# Nanobody substitutions against the Haemophilus influenzae usher protein

Target, the usher protein: MIDFETKRNRLVLFNLTRTNGELLPMASEAYDEQGQFVGYVVQNGVLFAGGLQQPKGTIKVSWGNGEQNQCHFDYSVNLDNATQMQQYEKVCQ

Starting nanobody, numbered sequentially: EVQLVESGGGLVQPGGSLTLSCAASGFIFENTPLAWYRQAPGKKRELVAGIFFFGIPGYMDSVKGRFTISRDNAKNSVYLQMNSLRAEDTAVYYCARLDGRRSYYGGRHDSWGQGTLVTVSS

Modelled complex:
Amino acid sequence: MIDFETKRNRLVLFNLTRTNGELLPMASEAYDEQGQFVGYVVQNGVLFAGGLQQPKGTIKVSWGNGEQNQCHFDYSVNLDNATQMQQYEKVCQ
Amino acid sequence: EVQLVESGGGLVQPGGSLTLSCAASGFIFENTPLAWYRQAPGKKRELVAGIFFFGIPGYMDSVKGRFTISRDNAKNSVYLQMNSLRAEDTAVYYCARLDGRRSYYGGRHDSWGQGTLVTVSS
Repeated sequence: MIDFETKRNRLVLFNLTRTNGELLPMASEAYDEQGQFVGYVVQNGVLFAGGLQQPKGTIKVSWGNGEQNQCHFDYSVNLDNATQMQQYEKVCQ
Repeated sequence: EVQLVESGGGLVQPGGSLTLSCAASGFIFENTPLAWYRQAPGKKRELVAGIFFFGIPGYMDSVKGRFTISRDNAKNSVYLQMNSLRAEDTAVYYCARLDGRRSYYGGRHDSWGQGTLVTVSS
């Protein structure tokens, strides 16, 4: 489990919707391209991503087994400017 | 051995309130995400509310605004404050660790306790 305790200002929020417009389920898990856990969807389809190691890449979000219970999106963020929490709108497909 | 012991259930009238407690042992409690689930008769167990890293709470739409999840790391405990209770909230309530791909569908299978029964009835 990645410890997010000391890196609160490193959180990046992604407001996710699926291609049909539905919000992702609470407790959906997000992983980077290396398979590292980077966060949870907590509320209202918002992914709280505190474990990003790269400023750009692809995140896979999963809420169950199989292709029908996952989606992905590309991101590009600034990990070096940690003065405020960043927030983005993304479609997870 | 991992143990999660639920308590605080009971019989309450519609509109009433209850506080559920979950005492945890056998694992590093601090910063472990935890959740409350419920199972009504004849229904699948469903996620109700979770408490995530940094103490960030999340709620299913059916309980948002009425239920509040919280944790006390010093007491290794998680709580669910339930207000404005409705008949459809009648269920056995369970707490569990959030655990990967199973979080949406019921958490860890080998960790379920006996639960605590909440009955909302006039």

All structures and changes in binding below come from computation, not measurement.

## The binder's CDR2 and neighbouring loops

What do glycine 58 to threonine and glycine 100 to histidine do to the nanobody's binding?

Result: They greatly impair predicted binding, so the starting design remains the incumbent, the best so far. Binder Gly58 grazes target Met26, Val42 and Gln43, while Gly100 makes a backbone hydrogen bond to target Glu29. The mutant has no reliable modelled position, so crowding by either new side chain is only a possibility.

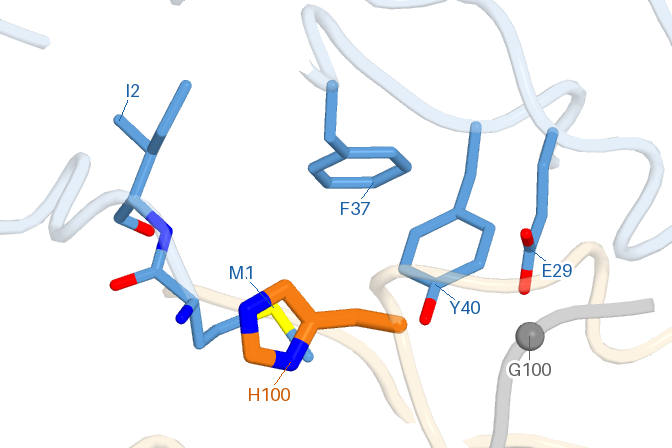
Glycine 100 to histidine, overlaid on the earlier pose, with the old residue gray, the new orange, and target residues including Glu29, Phe37 and Tyr40 blue. In every panel, a dashed line is a polar contact in that particular model; some don't hold up in repeat predictions, and the text doesn't count them.

What effect do phenylalanine 52 to tyrosine and leucine 98 to methionine have on affinity?

Result: Predicted affinity decreases sharply, and neither is kept. Binder Phe52 rests against target Met26, Ala27, Tyr40 and Val42, while binder Leu98 skims the same patch. A hydroxyl may be costly to bury on this largely nonpolar surface, though methionine could also be responsible.

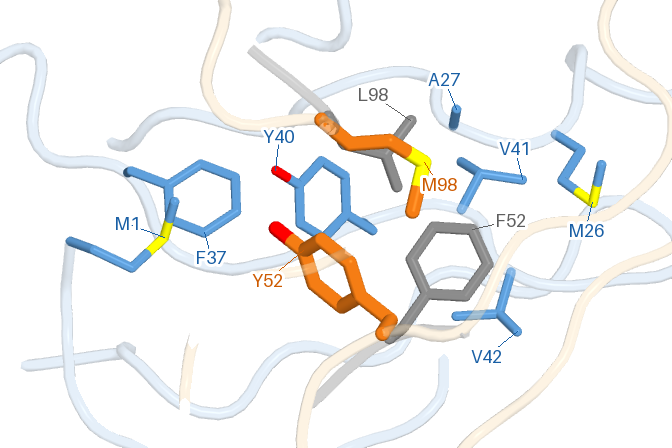
Phenylalanine 52 to tyrosine and leucine 98 to methionine, overlaid near target Met26, Ala27, Tyr40 and Val42.

Would phenylalanine 52 to glutamate, proline 57 to serine and serine 103 to alanine be worth keeping?

Result: No, computed binding declines steeply. Binder Pro57 and Ser103 make only glancing contact in the incumbent. Placing a charge where the binder's Phe52 ring meets nonpolar groups is the likeliest cause, although it is not tested alone.

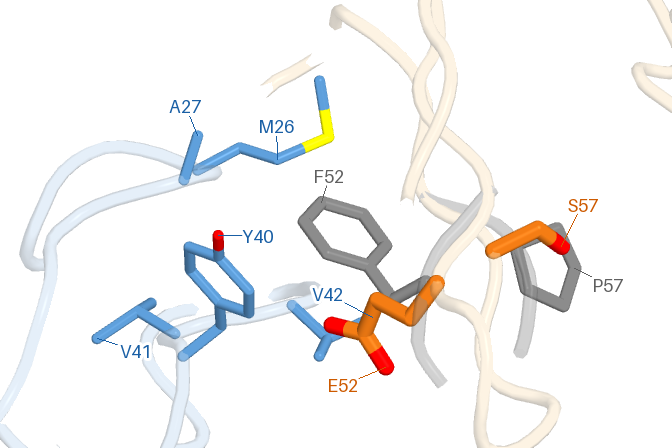
Phenylalanine 52 to glutamate and proline 57 to serine, overlaid near target Met26, Tyr40 and Val42.

How would phenylalanine 53 to histidine and aspartate 99 to methionine change engagement with the target?

Result: They severely weaken modelled engagement and are dropped. Binder Phe53 nestles among target Phe4, Tyr40 and Phe48, whereas Asp99 just reaches target Glu29. The smaller, more polar histidine may suit that aromatic cluster poorly.

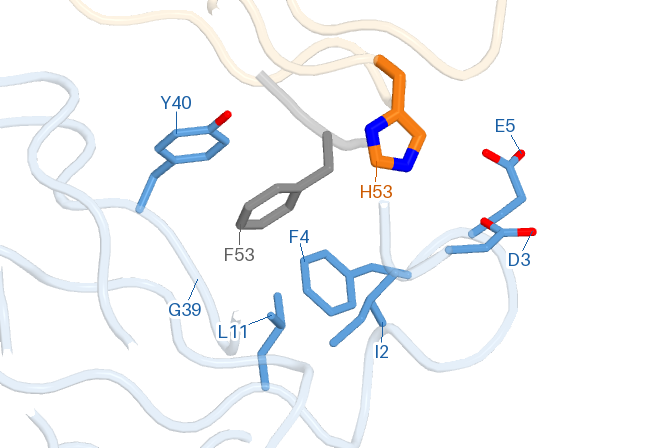
Phenylalanine 53 to histidine, overlaid near target Phe4, Leu11 and Tyr40.

What do phenylalanine 54 to tryptophan and glycine 58 to glutamine do to binding?

Result: They badly impair predicted binding, and the incumbent stands. Binder Phe54 lies against target Phe4, Glu5, Arg8 and Leu11, with a backbone hydrogen bond to that arginine. Both substitutions add bulk, and either might exceed the available room.

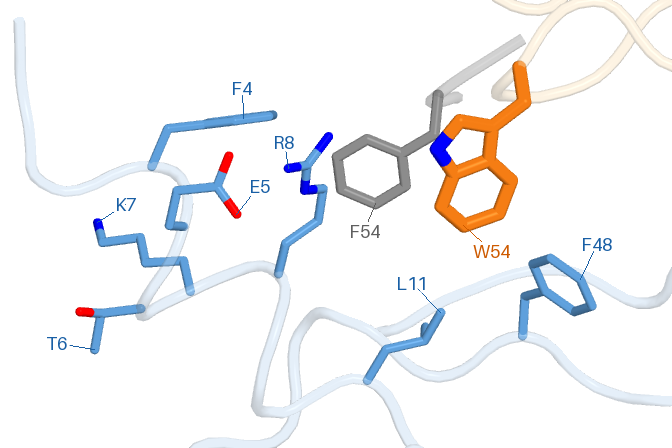
Phenylalanine 54 to tryptophan, beside target Phe4, Glu5, Arg8 and Leu11.

How is affinity affected by proline 33 to leucine and tyrosine 104 to methionine?

Result: Computed affinity decreases greatly, so both are discarded. Binder Pro33, in CDR1, sits against target Tyr40, and Tyr104, in CDR3, against target Pro25. Proline often stacks well with aromatic rings, and losing either pairing might matter.

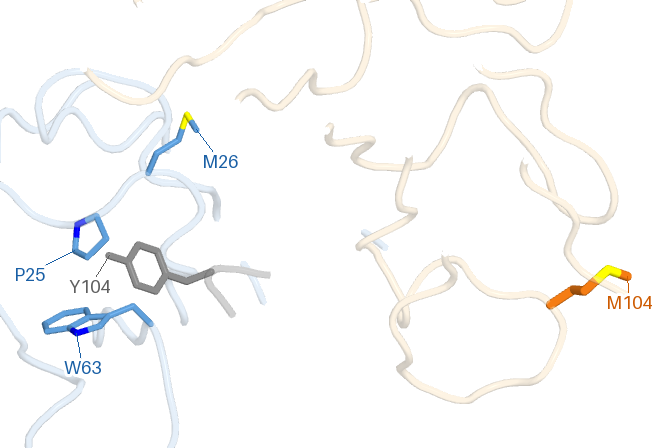
Tyrosine 104 to methionine, overlaid near target Pro25, Met26 and Trp63.

Are phenylalanine 52 to leucine, tyrosine 59 to arginine and arginine 101 to lysine worth adopting?

Result: No, expected binding declines heavily. Leucine keeps binder position 52 nonpolar but gives up its broad, flat face, which may be important. Binder Tyr59 makes a backbone hydrogen bond to target Gln43, and Arg101 brushes target Glu29 and Gly64, so those changes may contribute too.

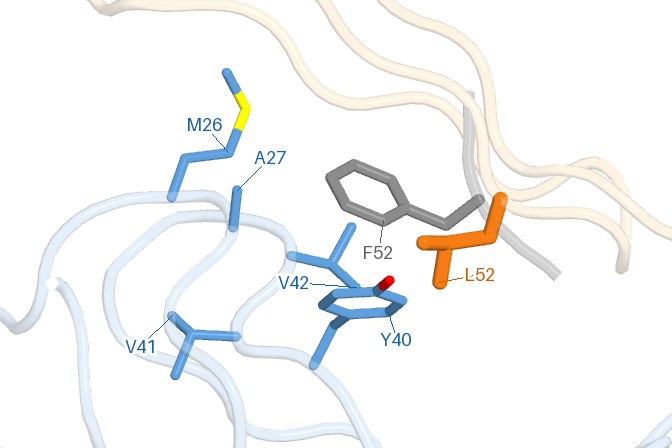
Phenylalanine 52 to leucine, overlaid near target Met26, Ala27, Tyr40 and Val42.

## CDR3 and the contacts around target Tyr40 and Phe48

How would glycine 100 to proline and tyrosine 104 to phenylalanine change engagement?

Result: They strengthen predicted engagement, and this mutant becomes the incumbent. Binder position 100 trades its backbone hydrogen bond to target Glu29 for packing against target Glu29 and Phe37. Position 104 leaves target Pro25 and has no persistent partner. Proline's packing and rigidity plausibly help, but the two substitutions cannot be separated.

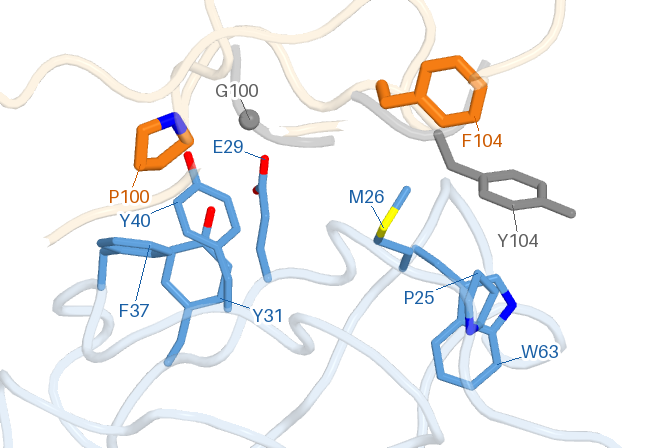
Glycine 100 to proline and tyrosine 104 to phenylalanine, with target Pro25, Glu29 and Phe37.

What do phenylalanine 53 to methionine, isoleucine 56 to threonine and tyrosine 105 to arginine do to binding?

Result: They strongly impair modelled binding, and none is retained. Binder Phe53 and Ile56 both lean on target Phe48, while binder Tyr105 has no lasting contact. Removing a ring and adding a hydroxyl probably erodes this hydrophobic cluster.

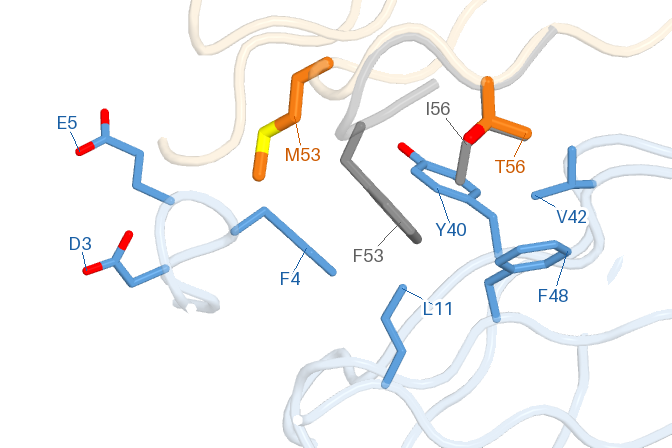
Phenylalanine 53 to methionine and isoleucine 56 to threonine, overlaid near target Phe4, Tyr40 and Phe48.

What is the effect on affinity of isoleucine 56 to leucine and leucine 98 to tyrosine?

Result: Predicted affinity falls far below the incumbent's, so neither stays. Leucine's different branching may spoil the fit against target Phe48. Binder Leu98 now makes a backbone hydrogen bond to target Tyr40, and a bulky ring could displace that stretch of loop.

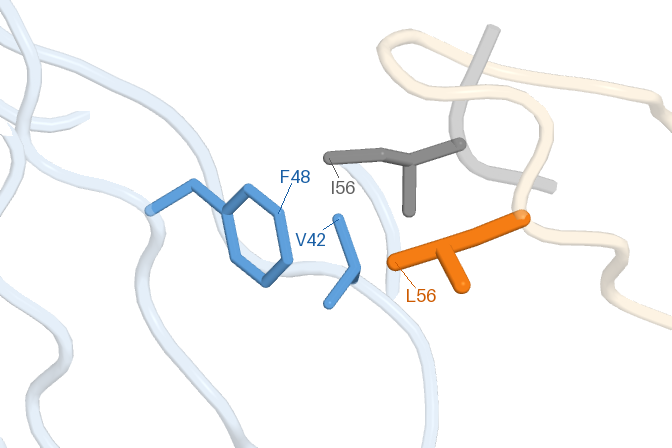
Isoleucine 56 to leucine, beside target Val42 and Phe48.

If phenylalanine 52 to tyrosine and glycine 58 to valine were adopted, would they be worth keeping?

Result: No, computed binding declines drastically. Both binder positions face target Met26 and Val42. Valine, like threonine and glutamine earlier, may not fit at position 58, but each of these comes with another suspect substitution.

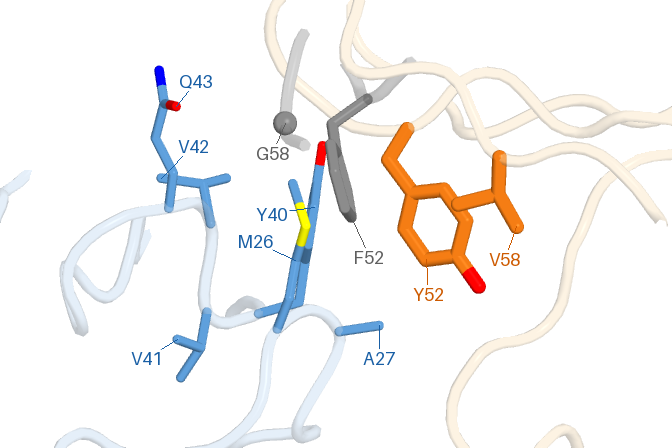
Phenylalanine 52 to tyrosine and glycine 58 to valine, with target Met26, Val42 and Gln43.

How would phenylalanine 52 to tyrosine, isoleucine 56 to phenylalanine and proline 100 to isoleucine alter engagement?

Result: They greatly weaken predicted engagement and are set aside. The original residues pack against target Tyr40, Phe48 and Phe37 respectively, among others. With no dependable placement for the mutant, the contacts cannot show which disruption matters most.

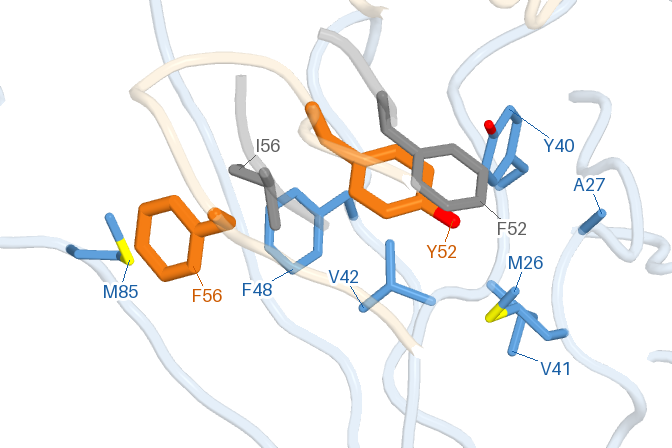
Phenylalanine 52 to tyrosine and isoleucine 56 to phenylalanine, with target Met26, Tyr40, Val42 and Phe48.

What happens to binding with phenylalanine 52 to isoleucine and tyrosine 105 to tryptophan?

Result: Modelled binding is severely impaired, leaving the incumbent in place. Binder Tyr105 has no stable contact to lose, so suspicion falls on position 52. As with leucine, a branched chain may cover the surface from target Met26 to Tyr40 less well than a ring.

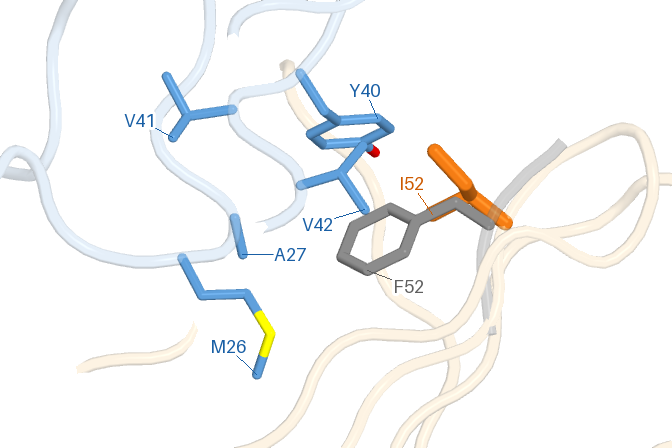
Phenylalanine 52 to isoleucine, overlaid near target Met26, Ala27, Tyr40 and Val42.

## The flanks near target Arg8 and Glu29

What effect do phenylalanine 54 to tyrosine and aspartate 99 to valine have on affinity?

Result: Predicted affinity increases, and both join the incumbent. Binder Tyr54 still packs against target Arg8 and Leu11, and hydrogen-bonds to the backbone of target Phe4 in place of the earlier bond to Arg8. Binder Val99 lightly touches target Glu29 and Tyr40, where aspartate grazed only Tyr40.

Elsewhere, binder Arg101 gains a backbone hydrogen bond to target Glu29, and Arg102 settles on target Tyr31, though near the like charge of target Lys60. The new hydroxyl may help, as may removing a negative charge near target Glu29.

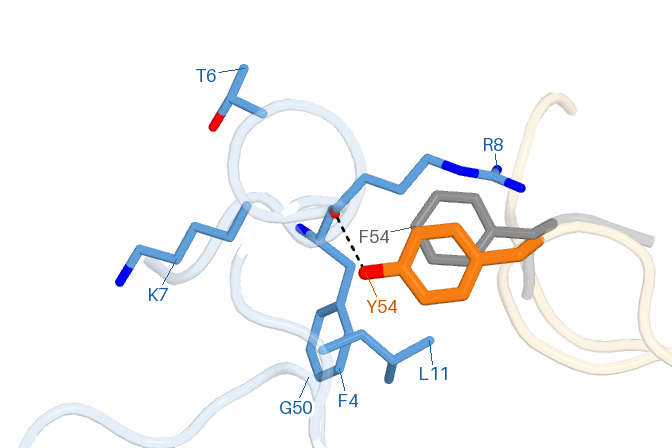
Phenylalanine 54 to tyrosine, beside target Phe4, Arg8 and Leu11.

Would leucine 98 to phenylalanine and phenylalanine 104 to glycine be worth keeping?

Result: No, expected binding declines sharply. An aromatic ring at binder position 98 may again disturb the backbone hydrogen bond to target Tyr40. Binder Phe104 only skims target Gln36, but glycine there could loosen CDR3.

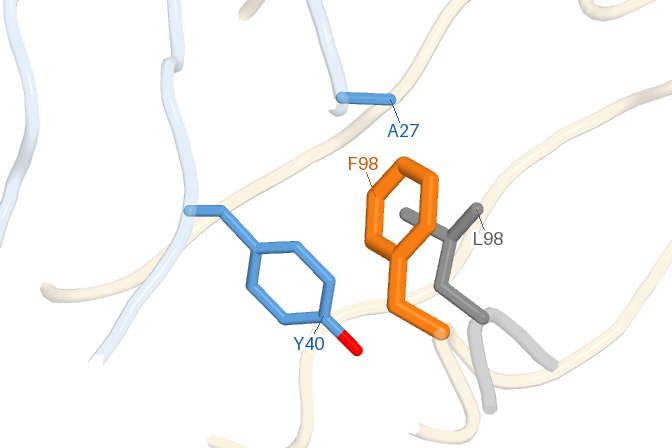
Leucine 98 to phenylalanine, beside target Ala27 and Tyr40.

How would proline 57 to threonine, glycine 107 to proline and aspartate 110 to histidine change engagement?

Result: They strengthen computed engagement, and all are carried forward. Their own contacts explain little: binder Thr57 grazes target Val42 and Gln43 as proline did, Pro107 has no consistent partner, and His110 just reaches target Glu29.

The gain may instead reflect loop rearrangement. Binder Ile56 regains target Val42, and Phe104 now packs against target Tyr31 and Lys60. In exchange, binder Met60 loses its packing with target Met26, Leu98 its hydrogen bond to target Tyr40, and Arg102 its packing with target Tyr31.

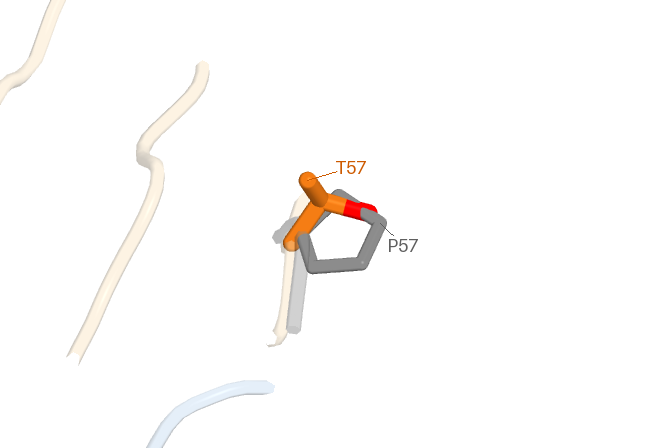
Proline 57 to threonine, with no target residue near enough to draw.

## The whole interface

That mutant is the overall best, with a confidently modelled interface and far better predicted binding than the start.

Its sequence: EVQLVESGGGLVQPGGSLTLSCAASGFIFENTPLAWYRQAPGKKRELVAGIFFYGITGYMDSVKGRFTISRDNAKNSVYLQMNSLRAEDTAVYYCARLVPRRSFYGPRHHSWGQGTLVTVSS

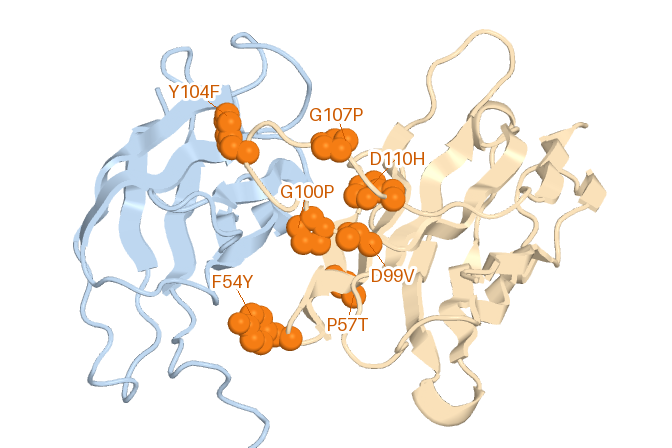
The final complex, with the target pale blue, the binder pale orange and side chains that differ from the start as orange spheres.

The predictions favor a hydrophobic centre. Binder Phe52 covers target Met26, Ala27, Tyr40 and Val42, while binder Phe53 and Pro100 meet target Phe37 and Tyr40. Around them, Pro33 rests on target Tyr40, Leu47 on target Met26, and Ile56 on target Val42 and Phe48.

At the edges, they favor aromatic rings and complementary polar groups. Binder Tyr54 ends up against target Leu11 and Gly50, and Phe104 against the patch around target Tyr31 and Lys60. Binder Arg101 and Arg108 form salt bridges with target Glu29, Tyr105 hydrogen-bonds to target Lys60, and the Tyr59 backbone bonds to target Gln43.

Because every mutant combines substitutions, what to avoid is an inference. In the binder, the predictions disfavor replacing Phe52, Phe53 or Ile56, enlarging Gly58, or putting an aromatic ring at position 98, and they lean away from acidic side chains near target Glu29.